Nanobody recognition of an actinomycete cupin

The target is a cupin from Actinomycetes, possibly a single domain of the protein: MTDHPAVTQVDALAAELLAEAGTHHSRRASRTLVTGTSQRATLIALSEGAELAEHDSPPAATLFVVTGTVRLHTHDDGAILAAGQLTSVPSERHGLIALTDAAVLLTVALR

The starting binder is a nanobody (VHH): EVKLVESGGGLVQPGGSLRLSCAASGRGVIILYTGWYRQTPGKQRDLVAGIFLRGGLRYGDSVKGRFTISRDNTKNTVYLQMNSLKPEDTAVYYCAAIAYSIYTGEAYEYWGQGTQVTVSS

Backbone model:
């Protein structure tokens, strides 16, 4: 792992955030890794059973699973994703639940 | 693949109790989550209770305090103890599991065939 400021070791950070999530009432912890006018990338750690509730979301987002297993759901449908898998995030209301301790990278296009 | 076999449904008076069982079998899988869901005609399936691999629990609001989910790891069986049953609990109860295959590295969702619970005076 290098200490270069522009490079993030995502697997190591995911482990750190999972430890942090275990201390929070929400059982979640996050860190925004890329911030710009056109895009945002956020690493989100969820303890087993923790949820991100259904919300309206930006129209263009991807979800990549760094570790663990999650279920991404809408009202009518759901997808199960494990480490190494990526999906587009639906534009309709959706939620996410961690089936194990999990960390996901959410990338959002802002424009 | 995972096979789920439900049992324990039936007819019971209001205020009574039932225990549902969900026995799971399958080769080369790790079950990450087992849940009970219920459905009345014309309505969507609702969460009743769930149990995660490391023992985390979830309950639907309408059953919290009355129903208890538990697991016997030696029998690969998950139980739903239903106490203080009300007519509103009448539904088909389904067991569902999400399991990781050690062969494919993917997780899949499996459903039982359902068992009827009827609470009537």
């Amino acid at each position: 792992m290098t200490d270069h400021p522009a490079v993030t070791q995502v697997d190591a950070l995911a482990a750190e955030l999972l430890a942090e999530a275990g201390t929070h009432h929400s059982r979640r912890a996050s860190r925004t890794l890329v911030t710009g006018t056109s895009q945002r990338a956020t690493l989100i750690a969820l303890s087993e059973g923790a949820e991100l509730a259904e919300h309206d979301s930006p129209p263009a987002a991807t979800l990549f699973v760094v570790t663990g297993t999650v279920r991404l759901h809408t009202h009518d449908d759901g997808a199960i994703l494990a480490a190494g898998q990526l999906t587009s995030v639906p534009s309709e209301r959706h939620g996410l639940i961690a089936l194990t301790d999990a960390a996901v990278l959410l990338t959002v296009a802002l424009r | 693949e995972v096979k789920l076999v439900e049992s324990g449904g039936g007819l019971v008076q209001p205020g009574g109790s039932l225990r549902l069982s969900c026995a799971a079998s399958g080769r080369g899988v790790i079950i990450l989550y087992t849940g009970w869901y219920r459905q009345t005609p014309g309505k969507q399936r609702d969460l009743v209770a769930g149990i995660f691999l490391r023992g985390g629990l979830r309950y639907g609001d309408s059953v919290k305090g009355r129903f208890t989910i538990s697991r016997d790891n030696t029998k690969n069986t998950v139980y739903l103890q239903m106490n203080s049953l009300k007519p509103e609990d009448t539904a088909v109860y389904y067991c569902a599991a999400i399991a990781y295959s050690i062969y494919t590295g993917e997780a899949y969702e499996y459903w039982g065939q359902g068992t009827q619970v009827t609470v009537s005076s």

Numbering is sequential along each chain and follows no antibody scheme. The site spans strands and loops of the target, where acidic Glu48, Glu51 and Asp101 accompany nonpolar Ile80, Ile97 and Leu99. The binder's CDR2 meets the acidic group, Ile97 and Leu99. Its CDR1 rests on target Thr69 and Thr100, its CDR3 reaches target Arg71, Ile80 and Leu99, and its framework Gln44 lies against target His75.

All structures and binding outcomes here are computational estimates, and none has been measured. Each trial makes substitutions in the baseline, the best binder so far, and they are carried forward only if the variant outperforms it.

1. Tyr33Ala, Arg58Glu and Ile98Tyr are made together. Binder Tyr33 grazes target Leu99, Arg58 forms a salt bridge with target Glu51 and leans on Ile97, and Ile98 sits against target Ile80 and Leu99. The calculation strongly disfavors the variant and yields no reliable pose. Charge repulsion at position 58 and crowding at 98 are both plausible causes.

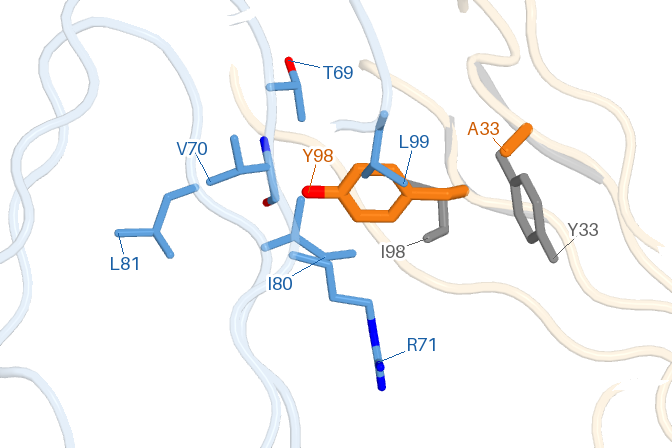
Ile98Tyr and Tyr33Ala are laid onto the baseline pose, with old side chains gray, new ones orange and target residues, including Ile80 and Leu99, blue. Here and below, any dashes link polar atoms that lie close in one sampled model; a bond that most other predictions lack is treated as absent in the text.

2. Leu32Tyr, Leu53Ser and Arg54Asn alter CDR1 and CDR2. Binder Leu32 rests on target Thr69 and Thr100, and Leu53 brushes target Glu48. Binder Arg54 lies against that glutamate, makes a backbone hydrogen bond to it, and forms salt bridges with it and target Asp101. This variant underperforms badly in silico. Its contacts are uncertain, but neutral asparagine cannot replace arginine's ion pairs.

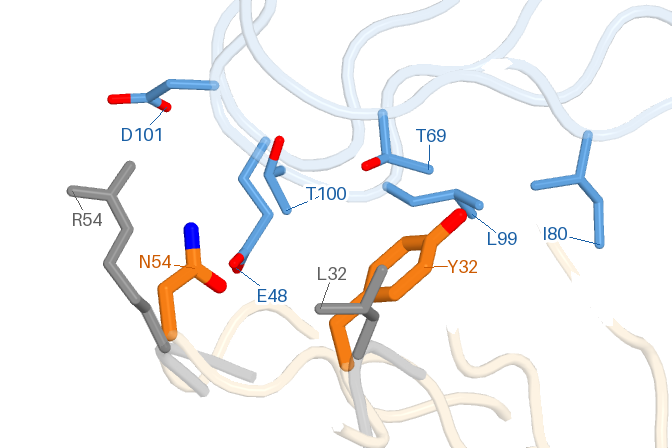
Leu32Tyr and Arg54Asn are overlaid on the baseline pose near target Glu48, Thr69, Thr100 and Asp101.

3. Leu32Pro replaces the leucine on target Thr69 and Thr100, while Gly105His changes a CDR3 residue with no stable target contact. The pair is predicted to be highly deleterious, and the binder cannot be placed with confidence. Introducing proline and removing glycine both restrict the backbone, so either loop may be distorted.

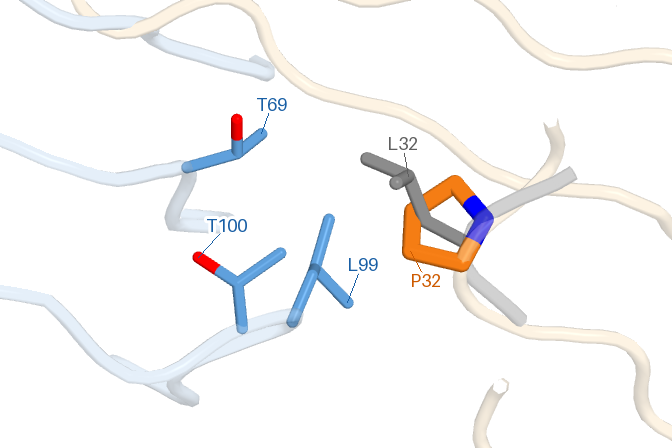
Leu32Pro is laid onto the baseline pose beside target Thr69, Leu99 and Thr100.

4. Leu32Gln, Arg58Val and Glu109Lys change the residues that meet, respectively, the target's threonine pair, its Glu51 and Ile97, and its Arg71. The combination is heavily disfavored by the calculation. No dependable geometry emerges, although valine would forfeit the salt bridge to target Glu51, and lysine could turn the one with target Arg71 into a repulsion.

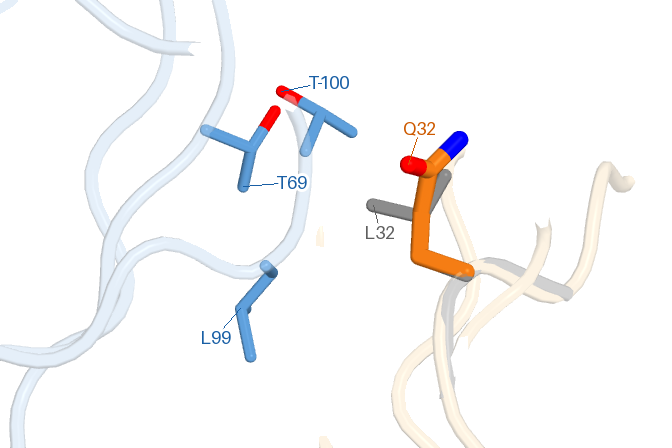
Leu32Gln is superimposed on the baseline pose with target Thr69, Leu99 and Thr100.

5. Gly28Asn, Arg54Lys and Ala107Val involve all three CDRs. Binder Gly28 has no regular partner, Arg54 bridges target Glu48 and Asp101, and Ala107 skims target Thr69 and Ile80. The variant underperforms in silico, by less than the preceding ones, and its pose is unresolved. Lysine keeps the charge but may lack the reach and hydrogen-bonding geometry to engage both carboxylates.

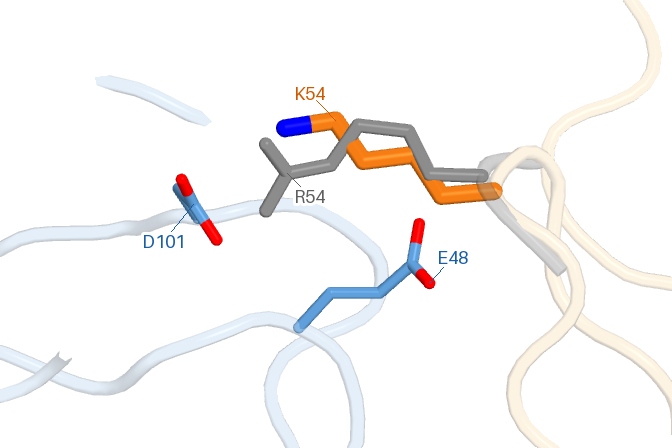
Arg54Lys is shown with target Glu48 and Asp101.

6. Leu32Ile reshapes the side chain on target Thr69 and Thr100, and Arg58Thr shortens the one on target Glu51 and Ile97. The predicted effect is severely deleterious, with no trustworthy arrangement of the chains. Loss of the salt bridge is a likely cause, though isoleucine branches closer to the backbone than leucine and may also fit poorly.

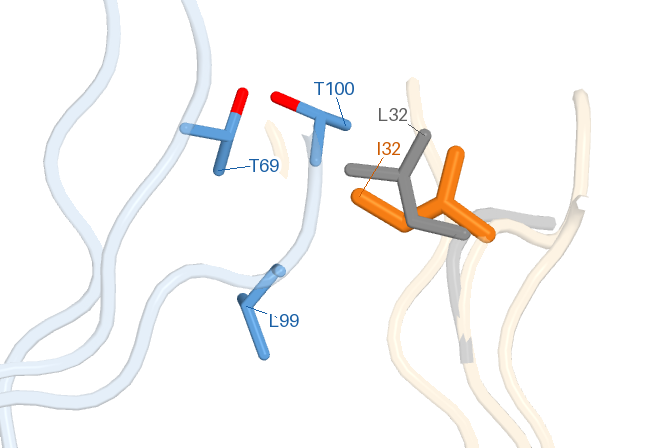
Leu32Ile appears beside target Thr69, Leu99 and Thr100.

7. Arg58Trp, Ile98Phe and Ala107Leu add nonpolar bulk. The arginine pairs with target Glu51, the isoleucine covers target Ile80 and Leu99, and the alanine just reaches target Thr69 and Ile80. The calculation disfavors this set by a wide margin and leaves its contacts undefined. The larger groups may crowd the interface while giving up an ion pair.

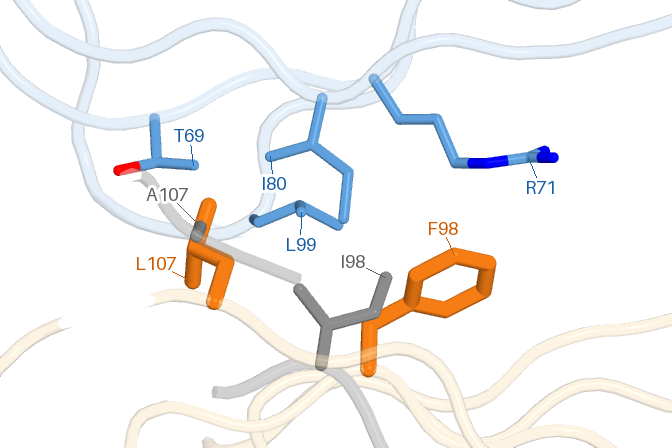
Ile98Phe and Ala107Leu are drawn with target Thr69, Arg71, Ile80 and Leu99.

8. Phe52Arg, Tyr108Met and Glu109Trp are combined. Binder Phe52 lies across target Glu48, Gly49, Ile97 and Leu99, Tyr108 grazes target Ile80, and Glu109 pairs with target Arg71. In silico, the variant greatly underperforms and has no settled pose. It probably suffers from placing a charge against nonpolar side chains, from losing the Arg71 salt bridge, or from both.

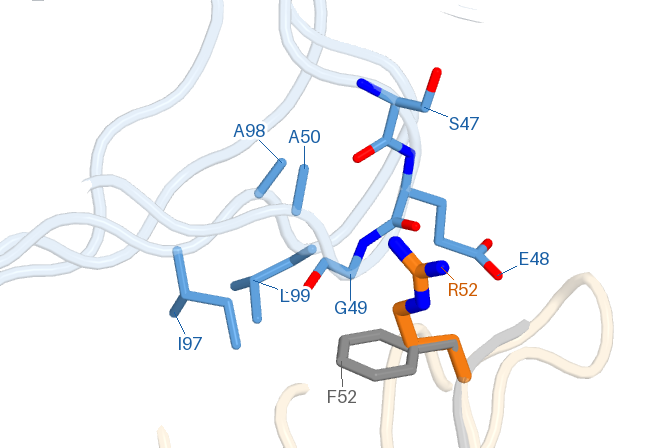
Phe52Arg is laid onto the baseline pose among target Glu48, Gly49, Ile97 and Leu99.

9. Phe52Gly removes the ring spanning target Glu48, Gly49, Ile97 and Leu99, and Glu106Arg reverses a charge in marginal contact with target Gln85. A large deleterious effect is predicted. The binding mode is unclear, but glycine would presumably leave a gap where the ring sits.

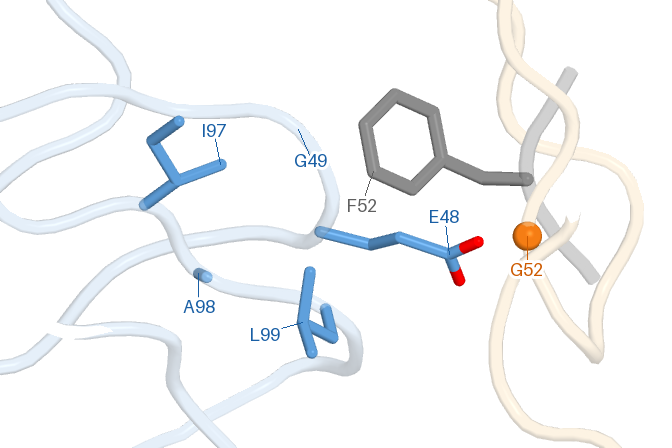
Phe52Gly is shown against target Glu48, Gly49, Ile97 and Leu99.

10. Gly56Arg and Ala107Glu replace small residues that lightly touch the target, the first at Glu48 and the second at Thr69 and Ile80. The pair is strongly disfavored by the calculation, which finds no convincing placement. Arginine may be too large here despite its complementary charge, and glutamate may be ill suited to the neighborhood of target Ile80.

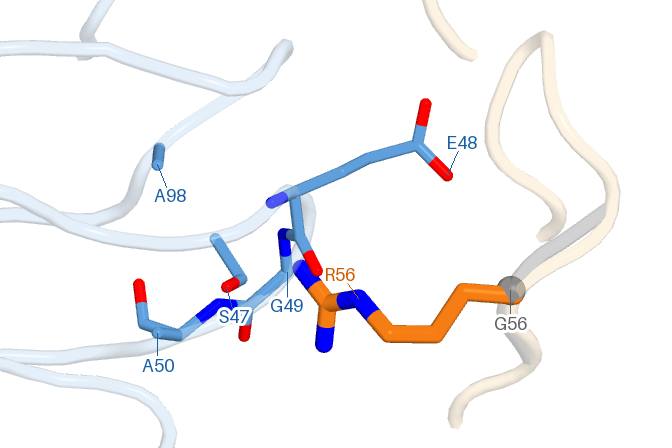
Gly56Arg is overlaid on the baseline pose near target Ser47, Glu48 and Gly49.

11. Arg54His, Arg58Phe and Glu106Tyr exchange charged side chains for rings. The arginines between them engage target Glu48, Asp101 and Glu51, while the glutamate brushes target Gln85. The result underperforms the baseline by far in silico. New contacts cannot be assigned, but CDR2 probably loses its charge complementarity to the acidic patch.

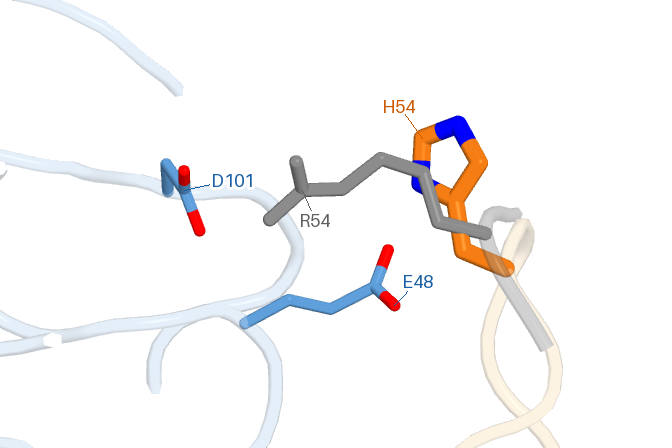
Arg54His appears with target Glu48 and Asp101.

12. Leu32Gln, Gly56Arg and Gly105Phe come together. Binder Leu32 covers target Thr69 and Thr100, Gly56 skims target Glu48, and Gly105 has no lasting partner. The set is predicted to be very deleterious and gives no credible pose. The first two substitutions also occur in earlier disfavored variants, yet neither is tested alone, so the cause stays open.

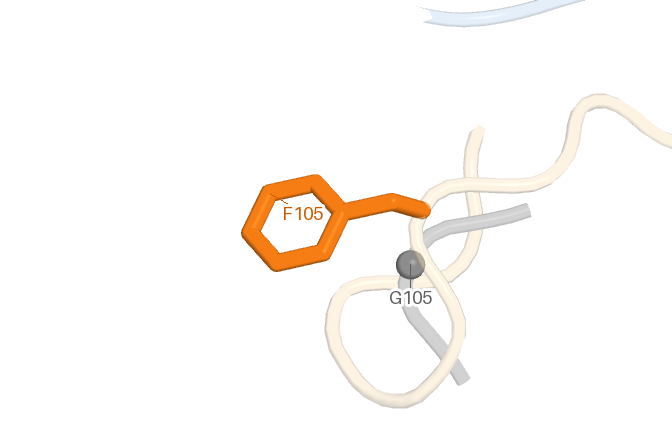
Gly105Phe is laid onto the baseline pose, with no target residue close enough to draw.

13. Gly56Thr adds a side chain where the binder only grazes target Glu48, and Ser101Asn changes a CDR3 residue without a consistent target contact. The variant is favored by the calculation and becomes the baseline, carrying both substitutions forward. Binder Thr56 now lies against target Glu48 and hydrogen bonds to it, both through the backbone and otherwise, while binder Asn101 remains unengaged. A compact hydroxyl-bearing residue suits a neighboring carboxylate, making threonine the likelier contributor, although the trial does not separate the two.

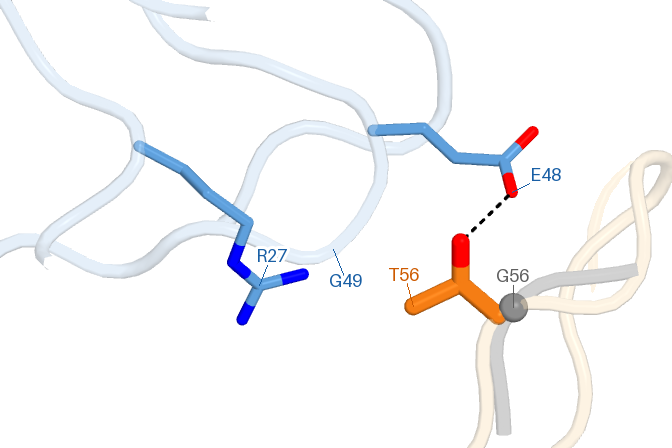
Gly56Thr is drawn with target Arg27, Glu48 and Gly49.

14. Thr56Leu replaces the threonine bonded to target Glu48, and Ala107Leu enlarges a residue that now brushes only target Ile80. Against the new baseline, the pair underperforms sharply in silico, and its orientation is uncertain. Leucine offers the carboxylate no hydroxyl, and its bulk may be unwelcome at either position.

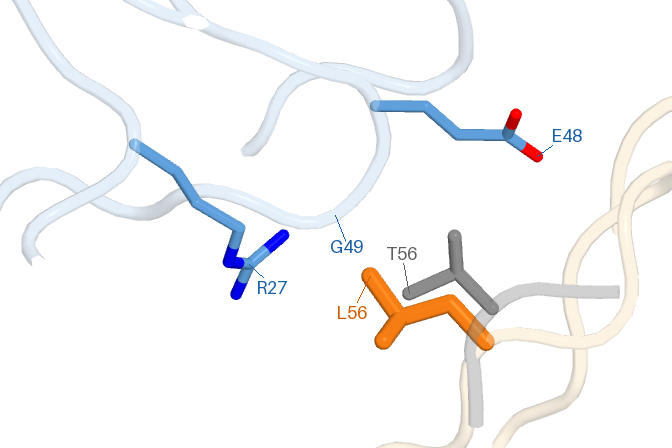
Thr56Leu is shown near target Arg27, Glu48 and Gly49.

15. Tyr33Trp, Thr56Asn and Ile98Asp affect, in turn, a light contact with target Leu99, the hydrogen bonding to target Glu48, and the packing against target Ile80 and Leu99. The calculation heavily disfavors the variant without defining a pose. Burying aspartate against nonpolar residues would be costly and could mask whatever asparagine does at position 56.

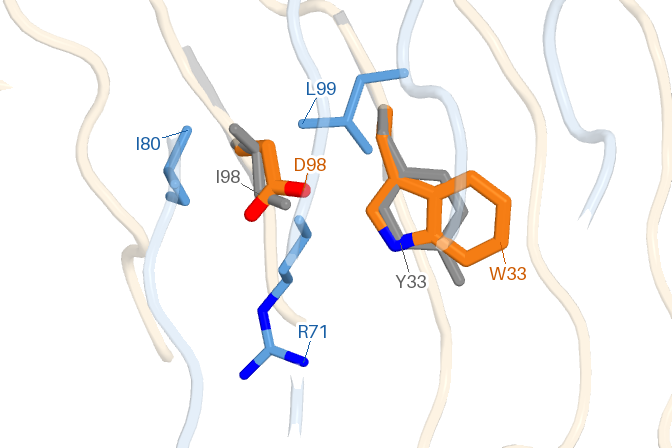
Ile98Asp and Tyr33Trp are superimposed on the baseline pose beside target Arg71, Ile80 and Leu99.

16. Tyr33Gln and Ile98Tyr change the tyrosine at the edge of target Leu99 and the isoleucine seated on target Ile80 and Leu99. They are predicted to be strongly deleterious, with no reliable contacts to inspect. Unlike trial 1, this trial keeps binder Arg58, which suggests that losing Tyr33, placing a ring at 98, or both is damaging enough.

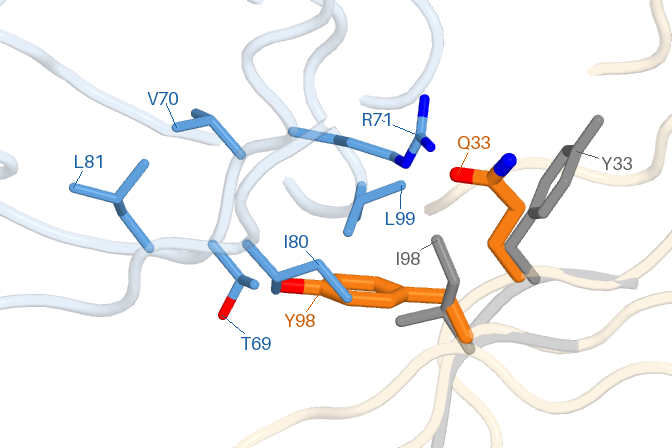
Ile98Tyr and Tyr33Gln are laid onto the baseline pose near target Arg71, Ile80 and Leu99.

17. Phe52Leu, Arg58Leu and Ile98Thr reduce three side chains. The phenylalanine spans target Glu48, Gly49, Ile97 and Leu99, the arginine pairs with target Glu51, and the isoleucine meets target Ile80 and Leu99. This variant underperforms severely in silico and cannot be positioned securely. Reduced nonpolar contact and a missing salt bridge may both contribute.

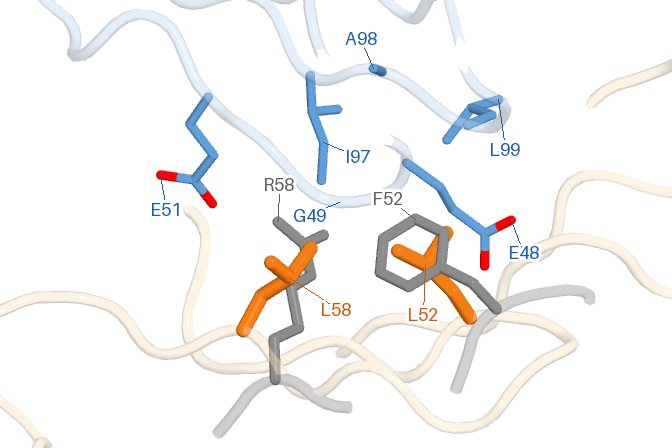
Phe52Leu and Arg58Leu appear with target Glu48, Glu51, Ile97 and Leu99.

18. Phe52Arg puts a charge in place of the ring over target Ile97 and Leu99, and Arg58Asp reverses the charge facing target Glu51. The calculation disfavors the pair greatly. Although the complex is poorly defined, the likely penalties are familiar from trials 1 and 8: like charges brought together, and a charged group on a nonpolar surface.

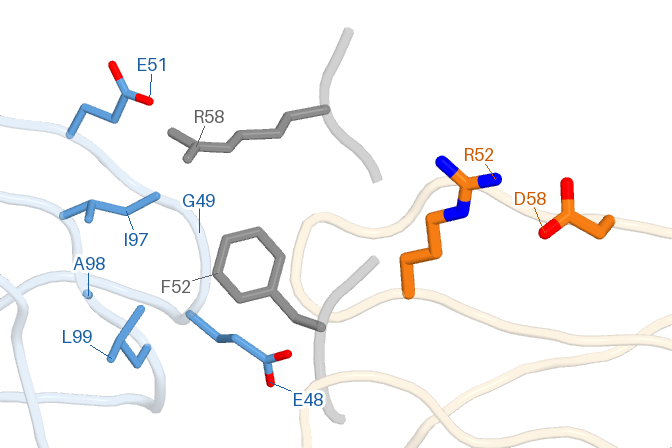
Phe52Arg and Arg58Asp are drawn with target Glu48, Glu51, Ile97 and Leu99.

19. Val29Phe, Arg58Lys and Tyr100Arg are made together. Binder Val29 and Tyr100 have no persistent target contacts, while Arg58 forms the salt bridge with target Glu51. The variant outperforms the baseline in silico, and all three substitutions are kept. Binder Lys58 retains the salt bridge, nestles against target Gly49 and Glu51, and hydrogen bonds to the Gly49 backbone. Binder Arg100 grazes target Thr69 and Thr100, and Phe29 finds no regular partner. Lysine's closer fit with the same charge is a plausible explanation, but its share cannot be isolated.

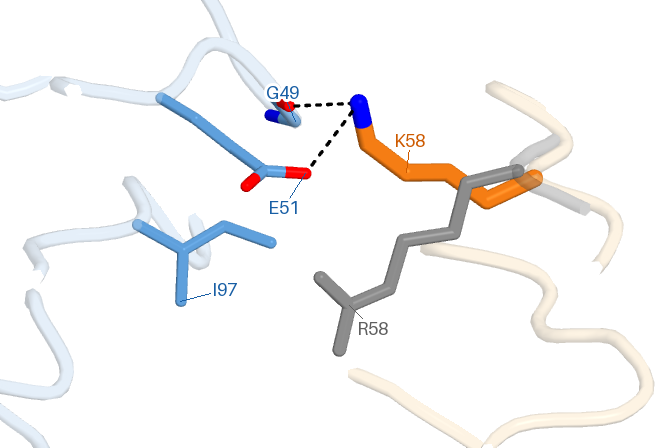
Arg58Lys is shown with target Gly49, Glu51 and Ile97.

The best design overall is the variant from trial 19: EVKLVESGGGLVQPGGSLRLSCAASGRGFIILYTGWYRQTPGKQRDLVAGIFLRGTLKYGDSVKGRFTISRDNTKNTVYLQMNSLKPEDTAVYYCAAIARNIYTGEAYEYWGQGTQVTVSS

It differs from the start by Val29Phe, Gly56Thr, Arg58Lys, Tyr100Arg and Ser101Asn. The calculation favors it over the start by a large margin, though confidence in its predicted interface is moderate.

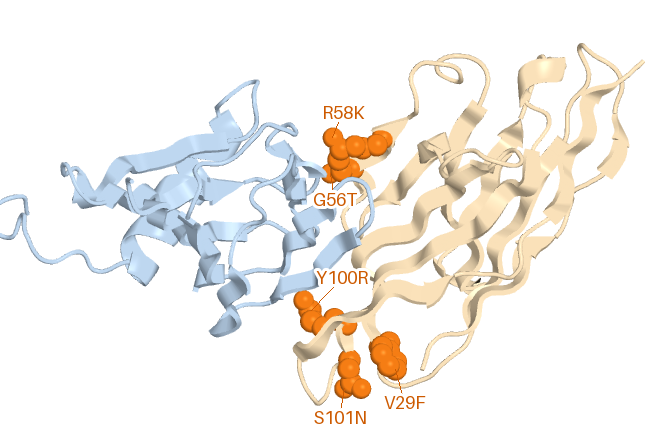
The whole final complex is shown with the target pale blue, the binder pale orange and the side chains that differ from the start as orange spheres.

For this target, the predictions favor a CDR2 that answers the acidic patch with positive charge and hydrogen bonds. Binder Arg54 pairs with target Glu48 and Asp101, the small, polar Thr56 bonds to target Glu48, and Lys58 engages target Glu51 and the Gly49 backbone. In CDR3, an acidic residue at 109 complements target Arg71.

They also favor nonpolar side chains of particular shapes: phenylalanine at binder position 52 over target Ile97 and Leu99, isoleucine at 98 on target Ile80 and Leu99, and leucine at 32 on target Thr69 and Thr100. Binder Gln44 keeps its contact with target His75 but is never varied, and the contacts offer little explanation for the residues retained at binder positions 29, 100 and 101.

Because every trial combines substitutions, each single-position preference is an inference. Taken together, the predictions argue against removing or reversing the binder's paired charges, replacing Arg54 even with lysine, changing the size, shape or polarity of residues 32, 52 and 98, and putting bulky side chains at 56 or 107.